# Walking the interface between a nanobody and a peptidoglycan binding-like domain

The target is a peptidoglycan binding-like domain-containing protein from an unclassified Parcubacteria group organism, possibly just one domain of it: MGESICTDEYLKEYIKYGRKNNPEEVTKLQEFLNNYMGEALPLTGFYGQLTREAVNRFQVRYSDEVLVPWLPYGLQSATTPTGYVYKTTKRWINMLVCSVLNLPIPPLP

The starting binder is a 117-residue nanobody (VHH): QVQLQESGGGLVQPGGSLRLSCAASGSISSNYFTGWYRQAPGKQREPVAISFASGRILYAEPVKGRFTISRDNAQNKVYLQMNSLKPEDTAVYYCWLVPKVNYELSWGQGTQVTVSS

Residues are numbered sequentially along each chain, not by an antibody scheme. The site on the target combines helical residues, including D64, E65, V68, P69 and L71, with loops carrying P72, Y73, A78 and the stretch from N102 to P109. The nanobody meets it with both CDR and framework residues.

All structures and binding effects here are computed, not measured. Each mutant is built on and compared with the template, the best design so far.

## CDR2 at positions 56 and 59

The first mutation is R56→L, which replaces a binder arginine that forms a salt bridge with target E65. The mutant is predicted to bind more tightly and becomes the template. L56 has no steady target contact, but its surroundings adjust. Binder R45 trades its backbone hydrogen bond to target Y73 for packing there and a bond to the target P72 backbone, while binder F52 gains target P69. Binder Y37 lets go of target P69 and Y73. Perhaps the salt bridge was worth less than this reseating.

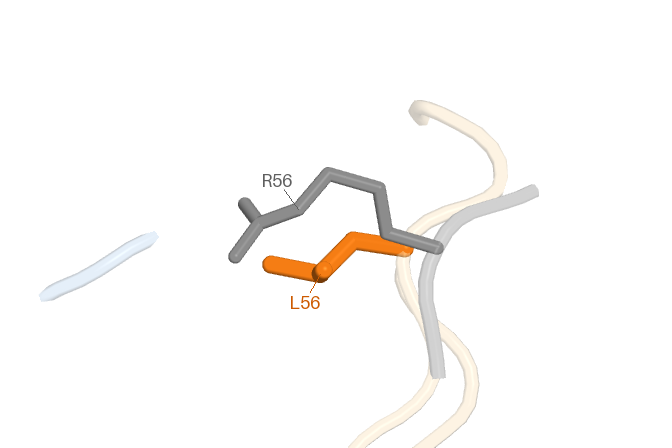
R56→L with the old binder overlaid on the new pose, the old side chain gray and the new one orange; target residues, blue in these close-ups, are too distant to appear. Here and below, any dashes link polar atoms that lie close in one sampled model; the description keeps to bonds found in a majority of the models.

Next is Y59→V, at a binder residue whose backbone hydrogen-bonds to that of target I105. The computed binding is far looser, so Y59 stays. V59 makes no steady contact, and binder P47 moves from target I105 to Y73. A side chain can matter even to a backbone bond, here possibly because the ring holds the strand in place.

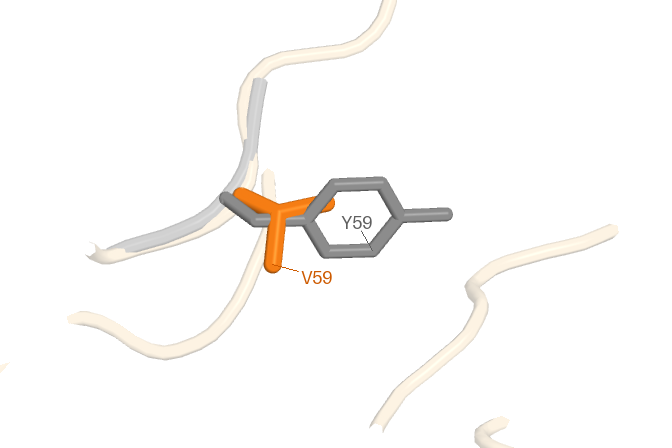
Y59→V with the old binder overlaid on the new pose, and no target residue near enough to draw.

## The residues facing target D64 and V68

In CDR3, binder Y103 hydrogen-bonds to target D64 and lies against V68 and A78. Y103→F removes only its hydroxyl. This is predicted to hinder binding severely, and the mutation is dropped. The mutant cannot be placed on the target with confidence, which suggests that the bond to D64 is an anchor.

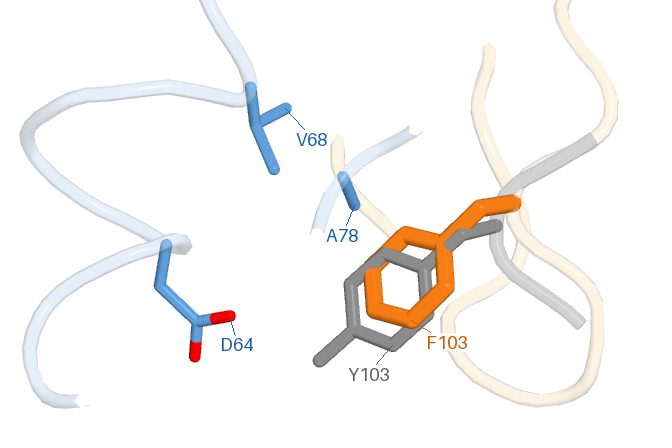
Y103→F with target D64, V68 and A78.

F52→H changes a CDR2 ring that rests on target D64 and P69. Judged against the template, the modelled hold is much looser, so F52 remains. H52 touches target E65 instead, binder Y37 and R45 revert to their starting contacts, and binder W96 loses target P72. The smaller, more polar ring probably fills this spot poorly.

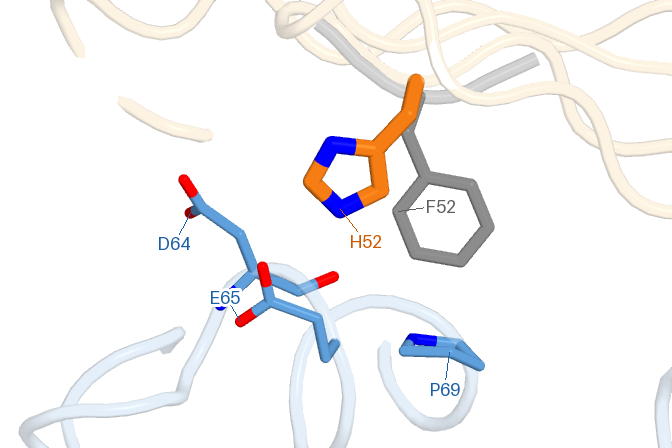
F52→H with target D64, E65 and P69.

Y103→N puts a short amide in place of the binder tyrosine that reaches target D64, V68 and A78. The predicted effect is strongly detrimental, and the template is unchanged. Again no reliable pose emerges. Asparagine can donate a hydrogen bond but lacks the reach and the ring, so the position seems to need ring and hydroxyl together.

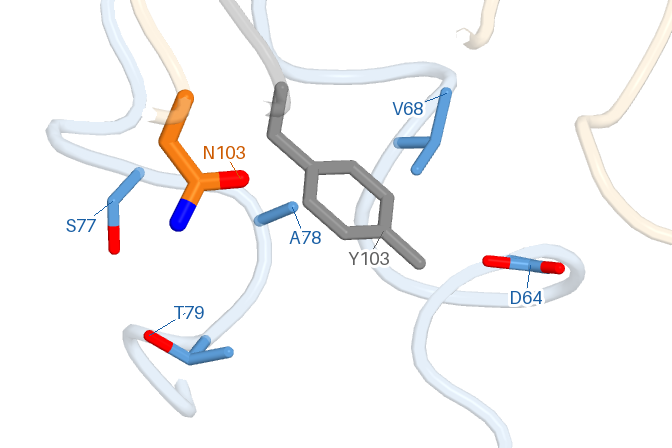
Y103→N with target D64, V68, S77, A78 and T79.

In CDR1, F33→V shrinks a binder side chain that leans on target D64 and V68. This mutant is expected to bind more tightly and becomes the template. V33 keeps both partners. Binder L56 now reaches target W92, binder W96 reaches target V68, and binder K100 reaches target D64, although binder F52 loses target P69. The phenylalanine may have been a spacer, keeping its neighbors from closing in.

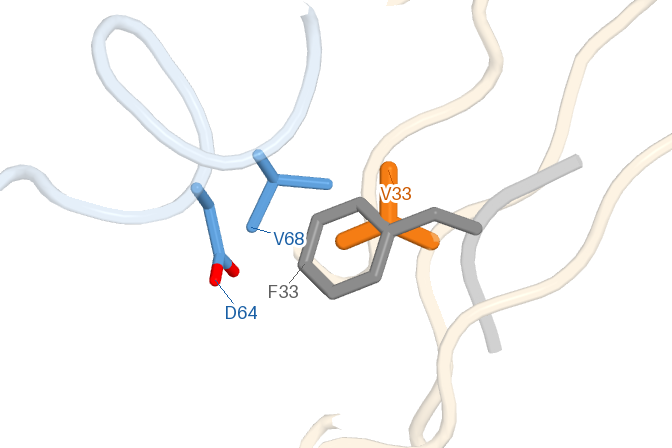
F33→V with target D64 and V68.

V98→R brings a long, charged side chain to a CDR3 position nestled against target V68 and L71. Binding is likely far looser by the prediction, so V98 stays. No dependable pose is found. Despite the acidic target D64 nearby, the immediate partners are nonpolar, and arginine probably brings too much bulk and charge for them.

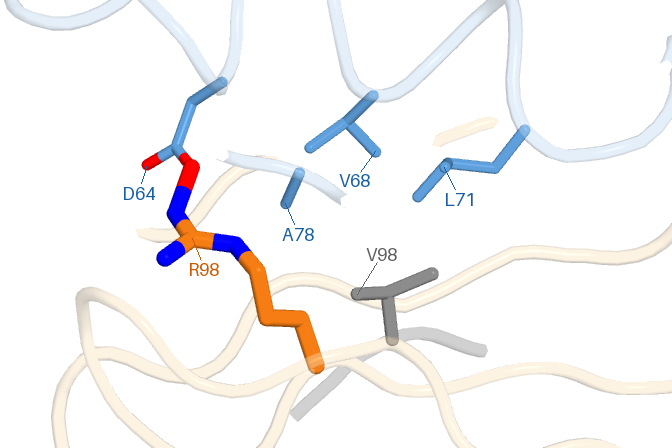
V98→R with target D64, V68, L71 and A78.

F52→Y adds a hydroxyl to the binder ring, which now sits on target D64 and E65. The mutation is predicted to hinder binding greatly and is discarded. Y52 keeps both partners, and binder Q44 gains target P109, but binder W96 loses target P72 and binder V98 loses target V68. The extra bulk may tip CDR3 off the nonpolar patch.

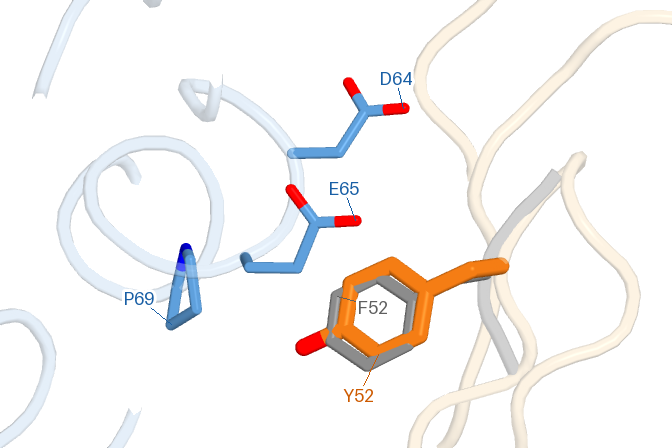
F52→Y with target D64, E65 and P69.

## The contacts with target I105, L71 and P72

Y59→F removes the hydroxyl from the binder residue that pairs its backbone with target I105. The modelled hold is neither firmer nor looser, and the template keeps tyrosine. F59 preserves the backbone bond. Read alongside the valine mutant, this suggests that the ring matters and the hydroxyl does not.

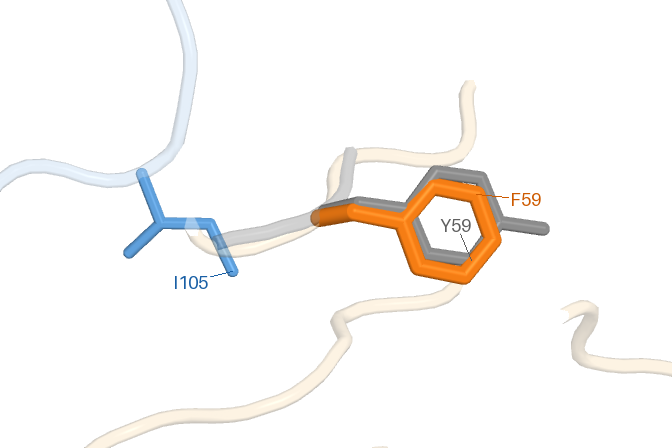
Y59→F with target I105.

L105→D places an acid where a CDR3 leucine covers target L71 and P72. The predicted effect is neutral, and the mutation is not kept. D105 only grazes those residues, while binder Q44 picks up target P109. The leucine's packing apparently contributes little, or the new contact offsets its loss.

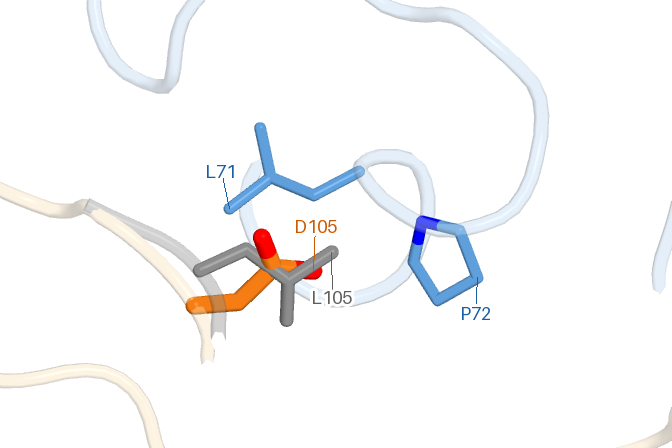
L105→D with target L71 and P72.

## The faces of the target helix

F52→D swaps the binder ring lying on target D64 and E65 for a carboxylate. The mutant is predicted to bind far less tightly, so F52 stays. It has no trustworthy pose, plausibly because it loses the packing surface and sets one acid against others. Histidine, tyrosine and aspartate all fare badly, pointing to a need for a nonpolar ring of this size.

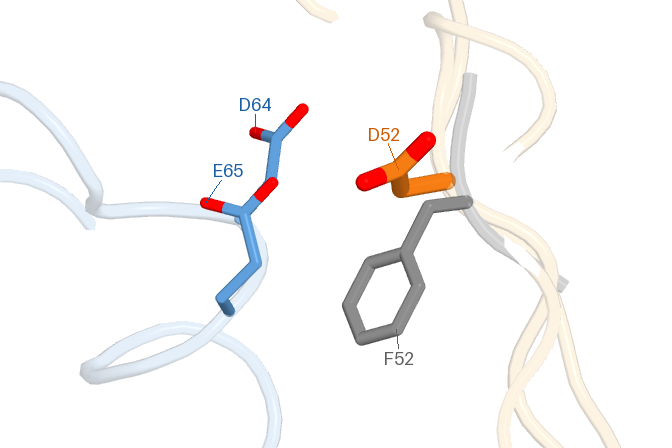
F52→D with target D64 and E65.

W96→Y alters the CDR3 residue spanning target V68 and P72. The computed binding is looser, and tryptophan is retained. Y96 has no steady target contact, although binder Q44 gains target P109. The smaller ring probably cannot bridge the gap that the indole fills.

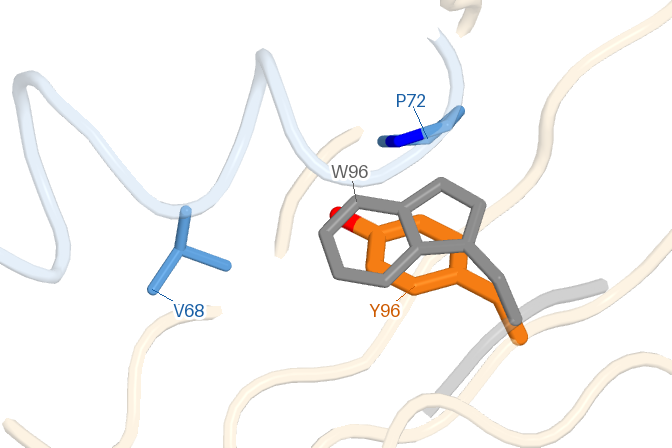
W96→Y with target V68 and P72.

I50→V trims one carbon from a CDR2 side chain touching target P69 and I105. This is expected to hinder binding severely and is not carried forward. V50 keeps I105 but no longer reaches P69. Even a conservative mutation can be costly, here probably because isoleucine is just long enough to link the target's helix and loop.

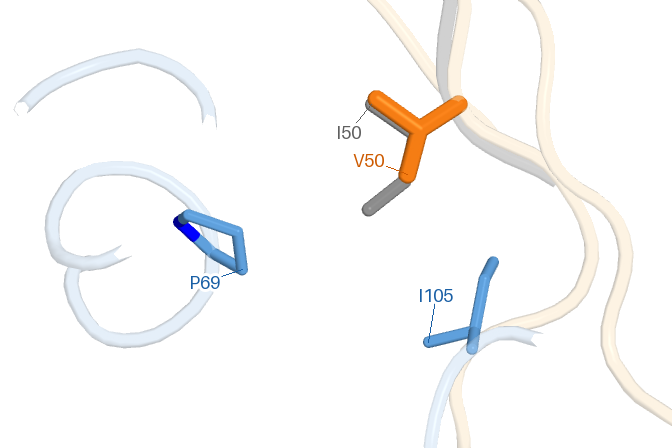
I50→V with target P69 and I105.

V33→Y puts a ring back at the CDR1 position facing target D64 and V68. The modelled hold is much looser than the template's, so valine stays. The mutant finds no convincing pose. With valine favored over both aromatic residues, the likely explanation is limited room.

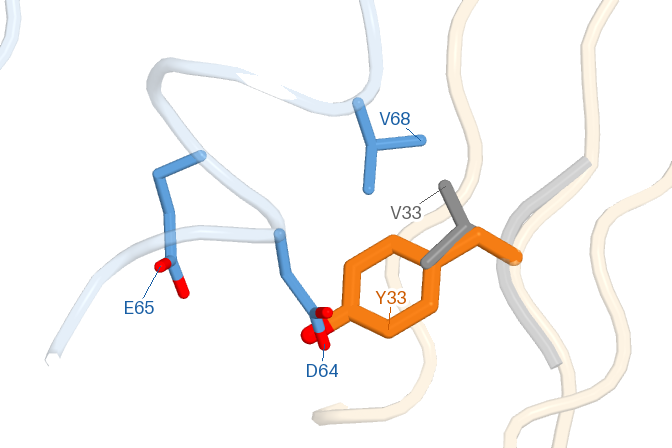
V33→Y overlaid on the earlier design's pose, with target D64, E65 and V68.

## CDR2 between target R91 and I105

Binder L58 lies against target R91 and I105, and L58→D makes it acidic. The predicted effect is detrimental, so the mutation is dropped. D58 forms a salt bridge with R91 and still touches I105, but binder W96 loses target P72. The charge pair apparently does not repay the loss of nonpolar packing.

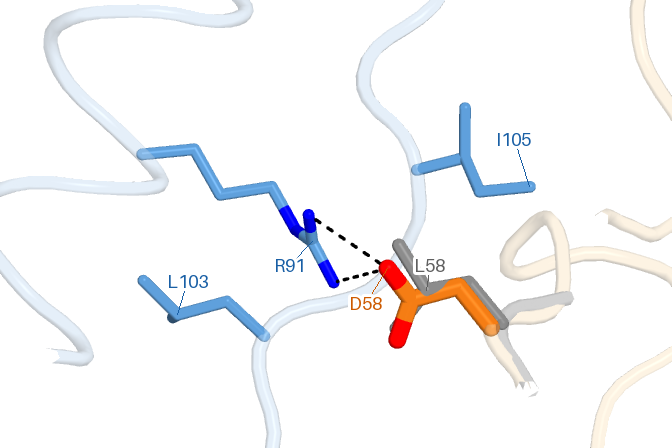
L58→D with target R91, L103 and I105.

L58→F sets a ring in the same place between target R91 and I105. This mutant is predicted to bind far less tightly, and the template stands. F58 leaves both partners and merely brushes target M95, while binder L56 loses target W92 and binder W96 loses target P72. The ring seems too large and may push the binder out of position.

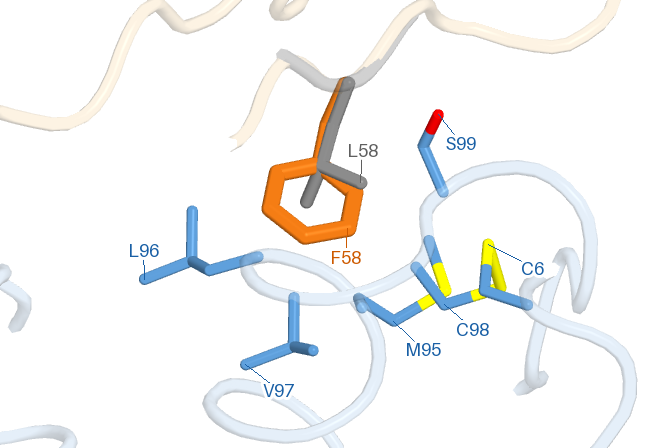
L58→F with the old binder overlaid on the new pose, beside target C6, M95, L96, V97, C98 and S99.

L58→I moves the branch point of the binder side chain touching target R91 and I105. Binding is computed to be tighter, and this mutant becomes the template. I58 has the same partners, so the contacts do not explain the gain. Isoleucine may simply fit the space or the strand better.

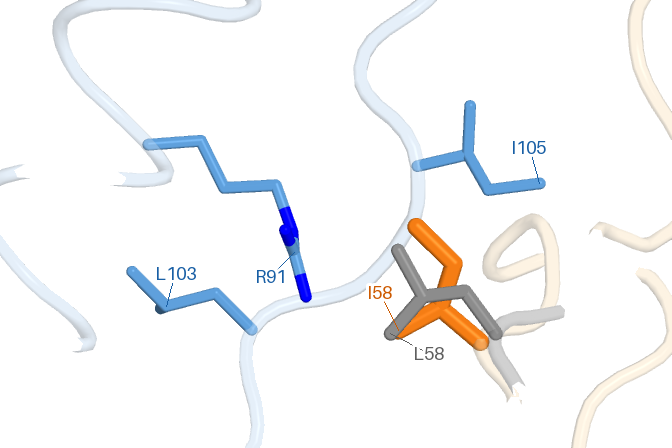
L58→I with target R91, L103 and I105.

## The assembled interface

The best design carries R56→L, F33→V and L58→I: QVQLQESGGGLVQPGGSLRLSCAASGSISSNYVTGWYRQAPGKQREPVAISFASGLIIYAEPVKGRFTISRDNAQNKVYLQMNSLKPEDTAVYYCWLVPKVNYELSWGQGTQVTVSS

It is predicted to bind far more tightly than the starting nanobody, and its modelled interface is confident.

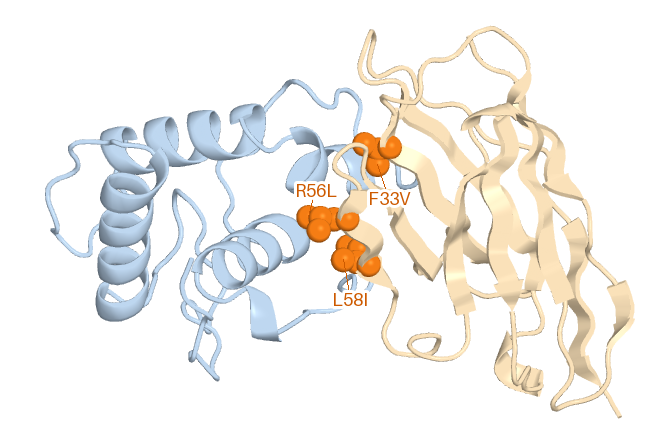
The final complex, with the target pale blue, the binder pale orange and the side chains that differ from the start as orange spheres.

## What this target wants

The predictions favor closely sized nonpolar side chains over target V68, P69, L71, P72 and I105. On the binder, that means a compact valine at 33 and 98, the full reach of isoleucine at 50, and tryptophan at 96. Isoleucine is preferred at 58, and leucine does better than arginine at 56.

The aromatic positions have distinct needs. Binder 103 wants tyrosine, with its ring on target V68 and A78 and its hydroxyl bonded to D64. Binder 52 wants phenylalanine, even beside the target's acids. Binder 59 accepts tyrosine or phenylalanine, which both keep the backbone bond to target I105. Binder 105 is forgiving enough to take aspartate.

The predictions disfavor rings at binder 33 and 58, arginine at 98, polar replacements at 52, and smaller side chains at 50, 59, 96 and 103. They also caution against designing around salt bridges: the design improves on losing the one to target E65 and worsens on gaining one to target R91.